Target, acyl-ACP thioesterase from Pyramidobacter: MALMFTKKFAVPQSEVTPCRALKPFHLLNMLQDAADGAVDAMNPPPDYWRCGCAWMLHQYSIRLDRPLMSGDAGAINTGHMPLRDLYSVRRFRLLDGRGKQTGLADSMWIFVDLASRRPVRLSRRLPEVFMEKAEETPFEPVFVAPKRLERADRSVRLHVRLGELDANGHVNNAYYLSWAAEAVPREVYMSCGLVEADILYKHEAVYGMDLTVTTQQDGLDFRHEIRSDGGELIAQFSTRWAEVGSARP

Starting minibinder, 71 residues: FADGPGPNPMQSLKEFLQVLYDDYLDDGSPSAREDYIIDVKFLVKIFKQAHDDKYSDEEFADALKEFLKDV

This is the structural model for those sequences.
């Protein structure tokens, strides 16, 4: 089912792991860049981004047939679907160079008033173009909630850094999955690429926080939690990794 | 995420459920009751996913019951 906007992508060598699989950060950031392109293509009013409201990311579910690898190219086909006049689901179809779908991702966003920090009705605060450029045919989202940790197999500590802030001074949402991946064993990272991710974003991470990433490993399936030193649960993840074959230096 | 910490999450849920209820009372459409019920159930589900580390299933069920009791 074709969606309203398409953006070409390529996986350059600078964006891959030592086994040449696309890094988790770059997977999410590639989707985010396609979403930004789709919003720009709506030709929204100039003050659209200064209405005193913001989209808050709630959830992602991502499925790839295989890891994206250095040299892969194709397109991201994306569109949004308002849900109950309160939420927006953005779907991403990953297409290979022949136009075959090789991946699917859904993201759920909540629209909030920044001053009150309360959700608002989309119809009351968004320009008409948002609804006019929404997908005309509803689709069934494929969200899967991540599983909670039942044991802690590995932990790493991280510090939220300046380079992780976006143009709005907030942590770029694409970094959360890359933080989760830091507690994946080195041997898995060096030989496997990410193929599934289910993410719940629970609490905003801010510059200067110290975080602990904890994982539970069941083969190539992982459960992850990120917690601040203050005890806040920042995000939860389930990921699946697939072997990419032998790597040569 | 743009949203920083506000009132505790359960209070924030109830404040948002109150917005939905007020919208329901103002909605004259034939589908208003059914839409409200759907919205309440969905919002509680989303909040439970976000905060089930802090609150029990019973606490979410109580919020649901409170906002559906007269509908």
């Amino acid at each position: 089912m074709a969606l309203m906007f398409t953006k070409k992508f390529a996986v350059p060598q600078s964006e891959v792991t030592p086994c040449r699989a696309l890094k988790p950060f770059h997977l999410l950031n590639m989707l985010q860049d396609a979403a930004d392109g789709a919003v720009d293509a709506m030709n929204p009013p100039p003050d659209y981004w200064r209405c005193g409201c913001a989209w808050m990311l709630h959830q992602y579910s991502i499925r790839l047939d295989r890891p994206l690898m250095s040299g892969d190219a194709g397109a991201i086909n994306t569109g949004h679907m308002p849900l109950r006049d309160l939420y927006s689901v953005r779907r991403f179809r990953l297409l290979d160079g022949r136009g075959k779908q090789t991946g699917l991702a859904d993201s759920m966003w909540i629209f909030v008033d920044l001053a009150s920090r309360r959700p608002v009705r989309l119809s009351r605060r968004l320009p008409e173009v948002f609804m006019e450029k929404a997908e005309e045919t509803p689709f069934e989202p494929v969200f899967v909630a991540p599983k909670r940790l039942e044991r802690a197999d590995r932990s790493v500590r991280l510090h939220v850094r300046l380079g992780e802030l976006d143009a709005n001074g907030h942590v770029n949402n694409a970094y959360y999955l890359s933080w989760a991946a830091e507690a994946v064993p080195r041997e898995v990272y060096m030989s496997c690429g990410l193929v599934e991710a289910d993410i719940l974003y629970k609490h905003e991470a801010v510059y200067g926080m110290d975080l602990t990433v904890t994982t539970q490993q069941d083969g190539l399936d992982f459960r992850h939690e990120i917690r601040s030193d203050g005890g806040e649960l920042i995000a939860q993840f389930s990921t699946r990794w697939a072997e990419v074959g032998s790597a040569r230096p | 995420f743009a949203d920083g910490p506000g009132p505790n999450p359960m209070q924030s849920l109830k404040e948002f459920l109150q917005v939905l209820y007020d919208d329901y009372l103002d909605d004259g459409s034939p589908s208003a009751r059914e839409d409200y019920i759907i919205d309440v159930k969905f919002l509680v589900k989303i909040f439970k996913q976000a905060h089930d580390d802090k609150y029990s299933d019973e606490e979410f069920a109580d919020a649901l019951k409170e906002f559906l009791k007269d509908v």

The site is a stretch of strands carrying M56, H58, Y87, M108, I110 and L200, bordered by loops rich in basic residues, including R84, R118, R121, R148 and K202. The binder meets it with two helices and an N-terminal loop. All structures and outcomes here are computed predictions, with no affinity measurements behind them.

Each variant is built on and compared with the baseline, the best design up to that point. Replacements are always in the binder, and the residues they contact are the target's.

## D53E

D53, on helix 2, rests against the target's L233. The D53E variant is predicted to perform better than the starting design and becomes the baseline. E53 keeps the L233 contact and adds a salt bridge to R227, while binder Q49 settles against H58. The extra methylene probably lets the carboxylate reach the arginine.

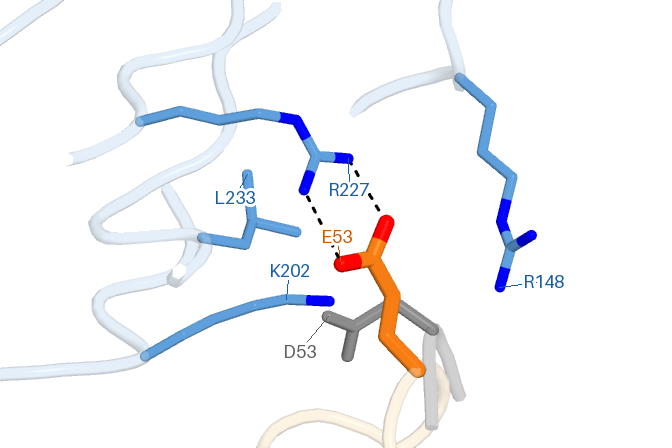
D53E, with the old side chain in gray, the new one in orange and target residues R148, K202, R227 and L233 in blue. The close-ups each come from a single predicted structure, whose polar contacts are dashed; the text goes by what most predictions agree on, which may be fewer bonds.

## D23Y

D23, on helix 1, forms salt bridges with R121 and R124. Set against the baseline, the D23Y variant is predicted to bind far more weakly. No reliable pose emerges, so the tyrosine's contacts are unknown. A bulky, neutral ring is presumably a poor substitute for a small acid beside these arginines.

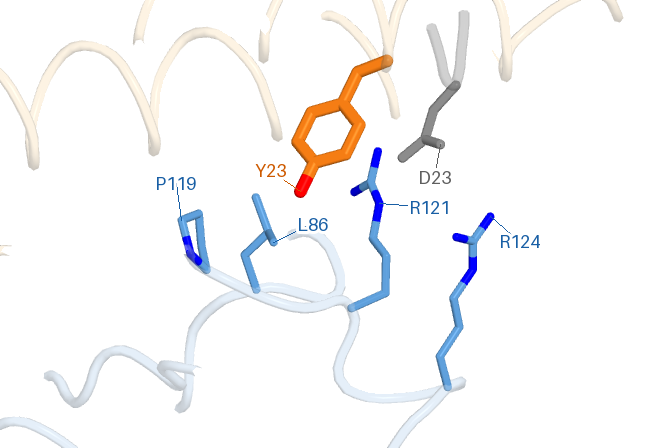
D23Y laid onto the baseline pose, with target residues L86, P119, R121 and R124.

## Q49V

Q49, on helix 2, hydrogen-bonds to H58, lies against H58 and L200, and makes a backbone hydrogen bond with K202. In the model, Q49V seems highly unfavorable to binding. The variant cannot be placed on the target with confidence. Valine is short and has no side-chain amide, so it likely forfeits the bond to H58.

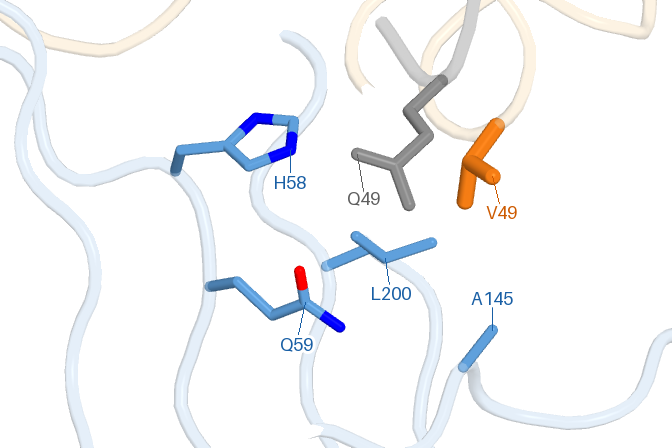
Q49V with target residues H58, Q59, A145 and L200.

## Q49T

Threonine replaces the same glutamine, which links helix 2 to H58, L200 and K202. For the binder carrying Q49T, predicted association is disfavored relative to the baseline. The pose shifts, and T49 retains only the L200 contact. Threonine is polar, but it appears too short to reproduce glutamine's hydrogen bonding.

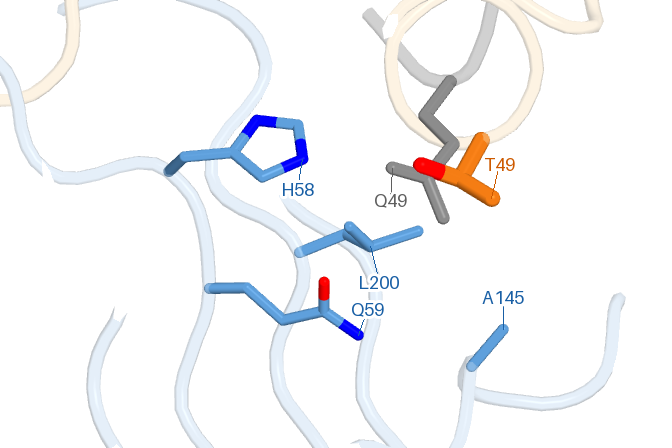
Q49T with target residues H58, Q59, A145 and L200.

## D39S and E53A

Both replacements lie on helix 2, where D39 pairs with R84 and R121, and E53 pairs with R227 and touches L233. The computed effect of D39S with E53A is that binding gets much weaker. The model gives no dependable pose. Removing acids that face separate basic patches is a plausible cause, though the share of each replacement is unknown.

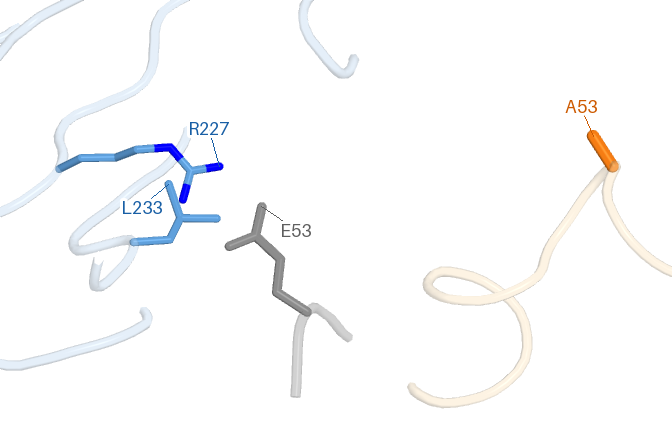
E53A laid onto the baseline pose, with target residues R227 and L233.

## E15Q and E53Q

E15, on helix 1, lies against R118 and forms a salt bridge with it, while E53 engages R227 and L233. The variant with E15Q and E53Q is predicted to perform worse than the baseline. Q15 only grazes R118, and Q53 keeps L233 without the bridge to R227. Elsewhere, the binder gains packing against L86 and I110, but loses it against L83, along with the bridges from its D23 to R124 and its D39 to R121. Glutamine is close to glutamate in size, which points to lost charge, without showing which position matters more.

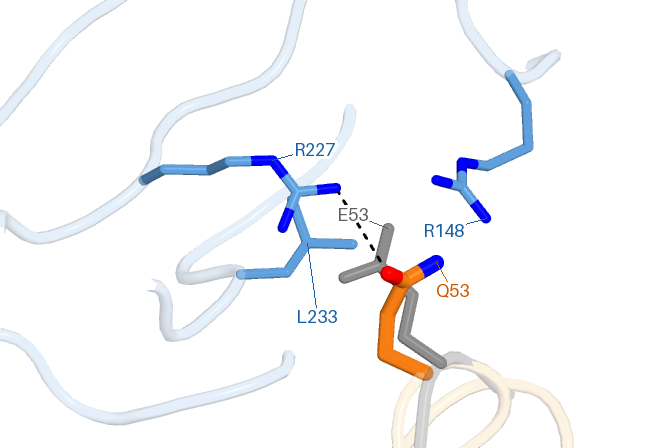
E53Q with target residues R148, R227 and L233.

## Q49R

Arginine takes the place of the glutamine that bonds with H58 and K202 beside L200. Compared with the baseline, the Q49R variant is expected to bind far more weakly. Its placement is too uncertain to assign contacts. A long, positive side chain may fit badly so near K202. Together with valine and threonine, this suggests that the position needs both glutamine's length and its neutral amide.

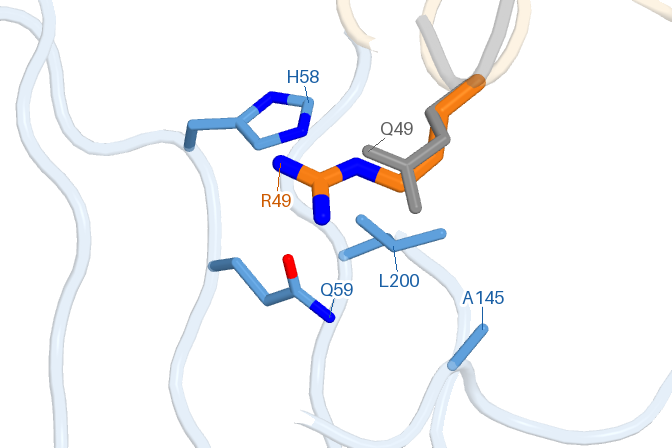
Q49R laid onto the baseline pose, with target residues H58, Q59, A145 and L200.

## E15I

This replacement puts a hydrocarbon side chain where E15 pairs with R118. Placed in the baseline, E15I appears strongly unfavorable to modelled binding. No trustworthy pose results. Isoleucine cannot form a salt bridge, so the likely cost is the loss of the arginine's charged partner.

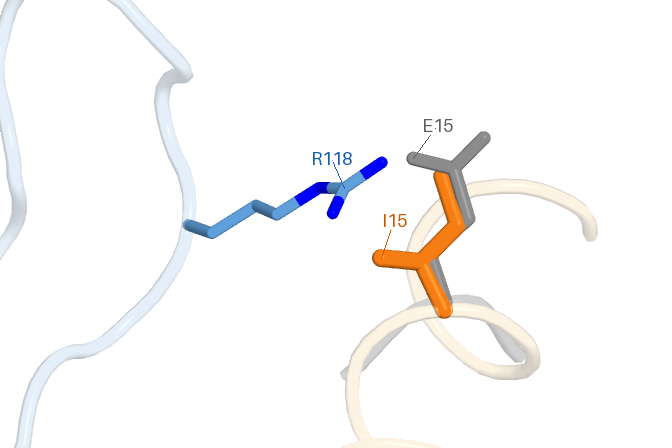
E15I laid onto the baseline pose, with target residue R118.

## L20R

L20, on helix 1, makes only glancing contact with L86 and R121. With L20R, computed association is disfavored relative to the baseline. R20 finds no stable partner on the target. Binder L43 gains contact with L86, but D39 loses its bridge to R121 and Q49 its packing against H58. A positive charge near R121 may unsettle the surrounding ion pairs.

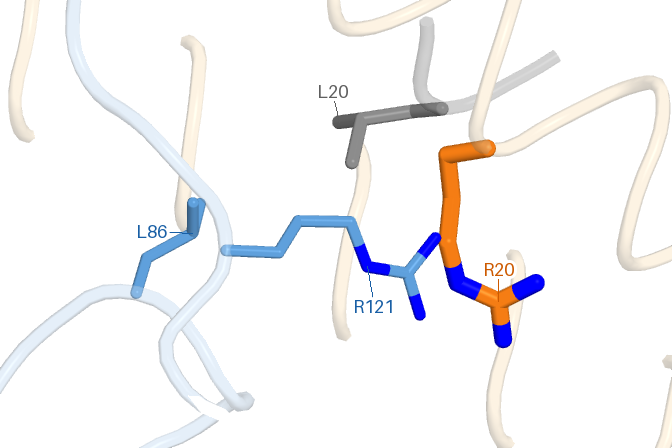
L20R with target residues L86 and R121.

## L43M

L43, on helix 2, just brushes Y87. The predicted effect of L43M is that binding gets much stronger, and it joins D53E in the baseline. M43 nestles against L86 and P119. Nearby, binder F16 gains contact with V120, D39 with L86 and I46 with I110. In exchange, binder D39 loses its bridge to R121, F42 its contact with L83 and Q49 its packing against H58. The longer, flexible methionine probably fills a hydrophobic space that branched leucine reaches poorly.

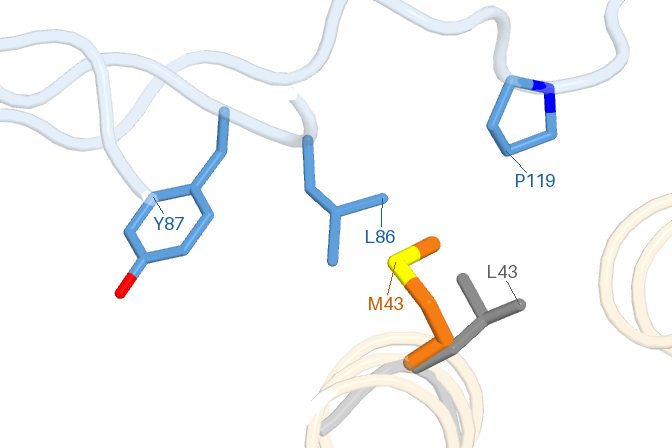
L43M with target residues L86, Y87 and P119.

## E53F

In the updated baseline, E53 forms salt bridges with R148 and R227 and lies against R148 and L233. The E53F variant is predicted to perform far worse than the baseline. The ring contacts K202, E232 and L233, but the bridges from this position are gone. Contacts also rearrange farther off: binder M43 trades L86 for Y87, and F16 loses V120, although D39 regains R121. Aromatic packing apparently cannot make up for the missing charge.

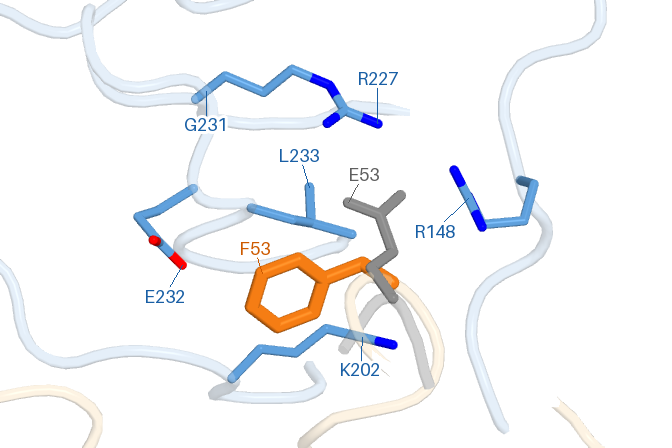
E53F with target residues R148, K202, R227, G231, E232 and L233.

## D35Y

D35, on helix 2, holds R84 through a salt bridge and a backbone hydrogen bond. Relative to the baseline, the D35Y variant is expected to bind far more weakly. Y35 leans on R84, as binder D39 now does, but the tyrosine keeps neither polar interaction. This arginine seems to need an acid here, beyond simple surface contact.

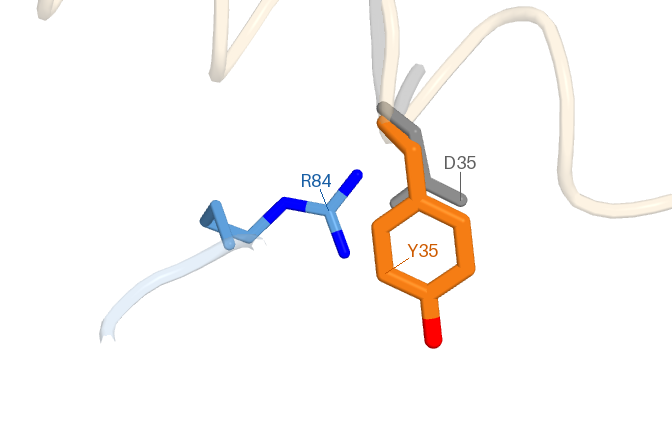
D35Y with target residue R84.

## K54N

K54, on helix 2, has only a faint contact with E232 in the baseline. In the prediction, K54N seems highly unfavorable to binding. N54 makes no lasting target contact and the pose shifts, with binder F16 losing V120, and D39 and M43 losing L86. Lysine may help orient the helix through attraction to E232, its salt-bridge partner in the starting design, but so light a contact does not explain the size of the drop.

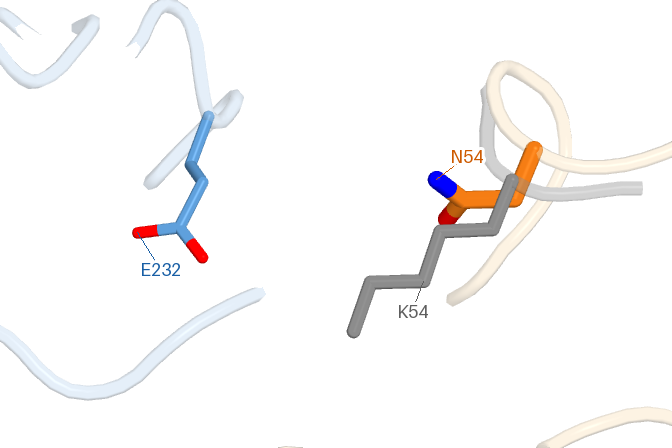
K54N with target residue E232.

## A2G

A2, in the N-terminal loop, sits against H203. For the binder carrying A2G, predicted association is about on par with the baseline, which keeps its alanine. G2 has no persistent target contact, and binder D23 loses its bridge to R124. The methyl group's contact with H203 probably contributes little.

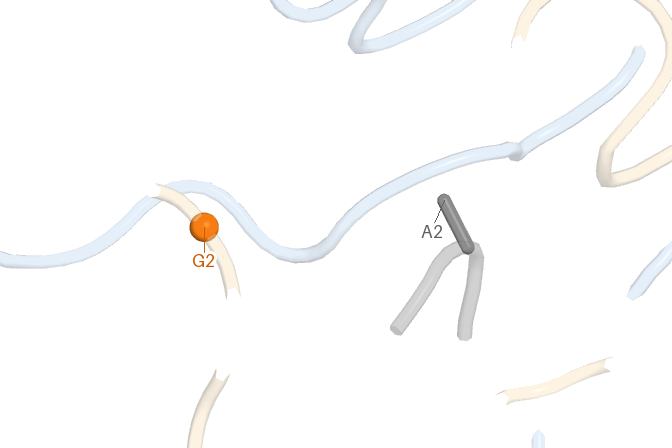
A2G, with the baseline binder laid onto the variant's pose and no target residue near enough to draw.

## P5Y and E15D

P5, in the N-terminal loop, scarcely reaches R117, and E15 lies against R118 without a salt bridge in this baseline. The modelled effect of P5Y with E15D is that binding gets stronger, and both are kept. Y5 lies across M56, V112 and P119, while D15 touches R118 and forms a salt bridge with it. Binder A2 gains contact with M56, though D3 comes close to the like-charged E204. The ring's cover of a hydrophobic patch and the renewed ion pair could each help, and no variant separates them.

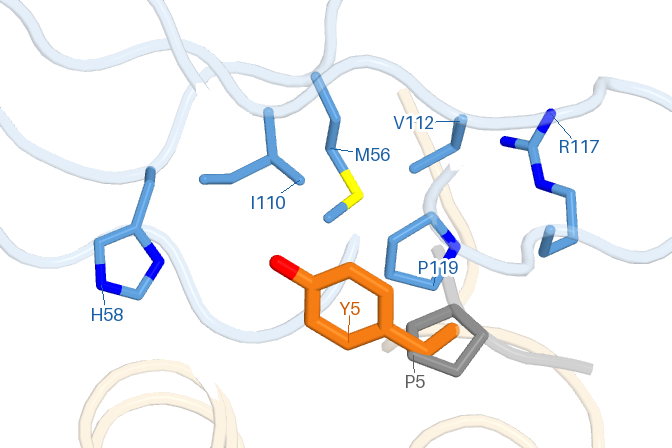
P5Y with target residues M56, H58, I110, V112, R117 and P119.

## The best design and what the target favors

The best design carries P5Y, E15D, L43M and D53E. It is predicted to bind far better than the start, and its interface is modelled with confidence.

Final sequence: FADGYGPNPMQSLKDFLQVLYDDYLDDGSPSAREDYIIDVKFMVKIFKQAHDEKYSDEEFADALKEFLKDV

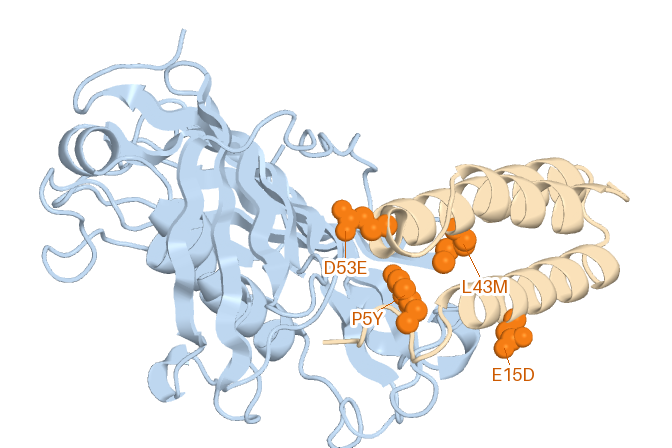
The whole final complex, with the target in pale blue, the binder in pale orange and the side chains that differ from the start as orange spheres.

The predictions favor a binder that meets the target's basic residues with acids: position 15 at R118, D23 at R121 and R124, D35 and D39 at R84, and position 53 at R148 and R227, where glutamate outranks aspartate. The evidence for D39 is less direct, since it changes only in a pair. Binder D52 also bridges to R148 and K202 but is never varied.

Between these charges, the predictions favor hydrophobic side chains with enough reach, most clearly methionine at 43 against L86 and P119, alongside the binder's unchanged F16, F42, I46 and F47. Tyrosine at 5 is favored in combination with aspartate at 15. Glutamine is preferred at 49, where it hydrogen-bonds to H58, and lysine at 54, while position 2 tolerates glycine.

They disfavor trading the interface acids for neutral or bulky hydrophobic residues, putting valine or threonine at 49 or asparagine at 54, and adding arginine at 20 or 49, next to an already positive surface.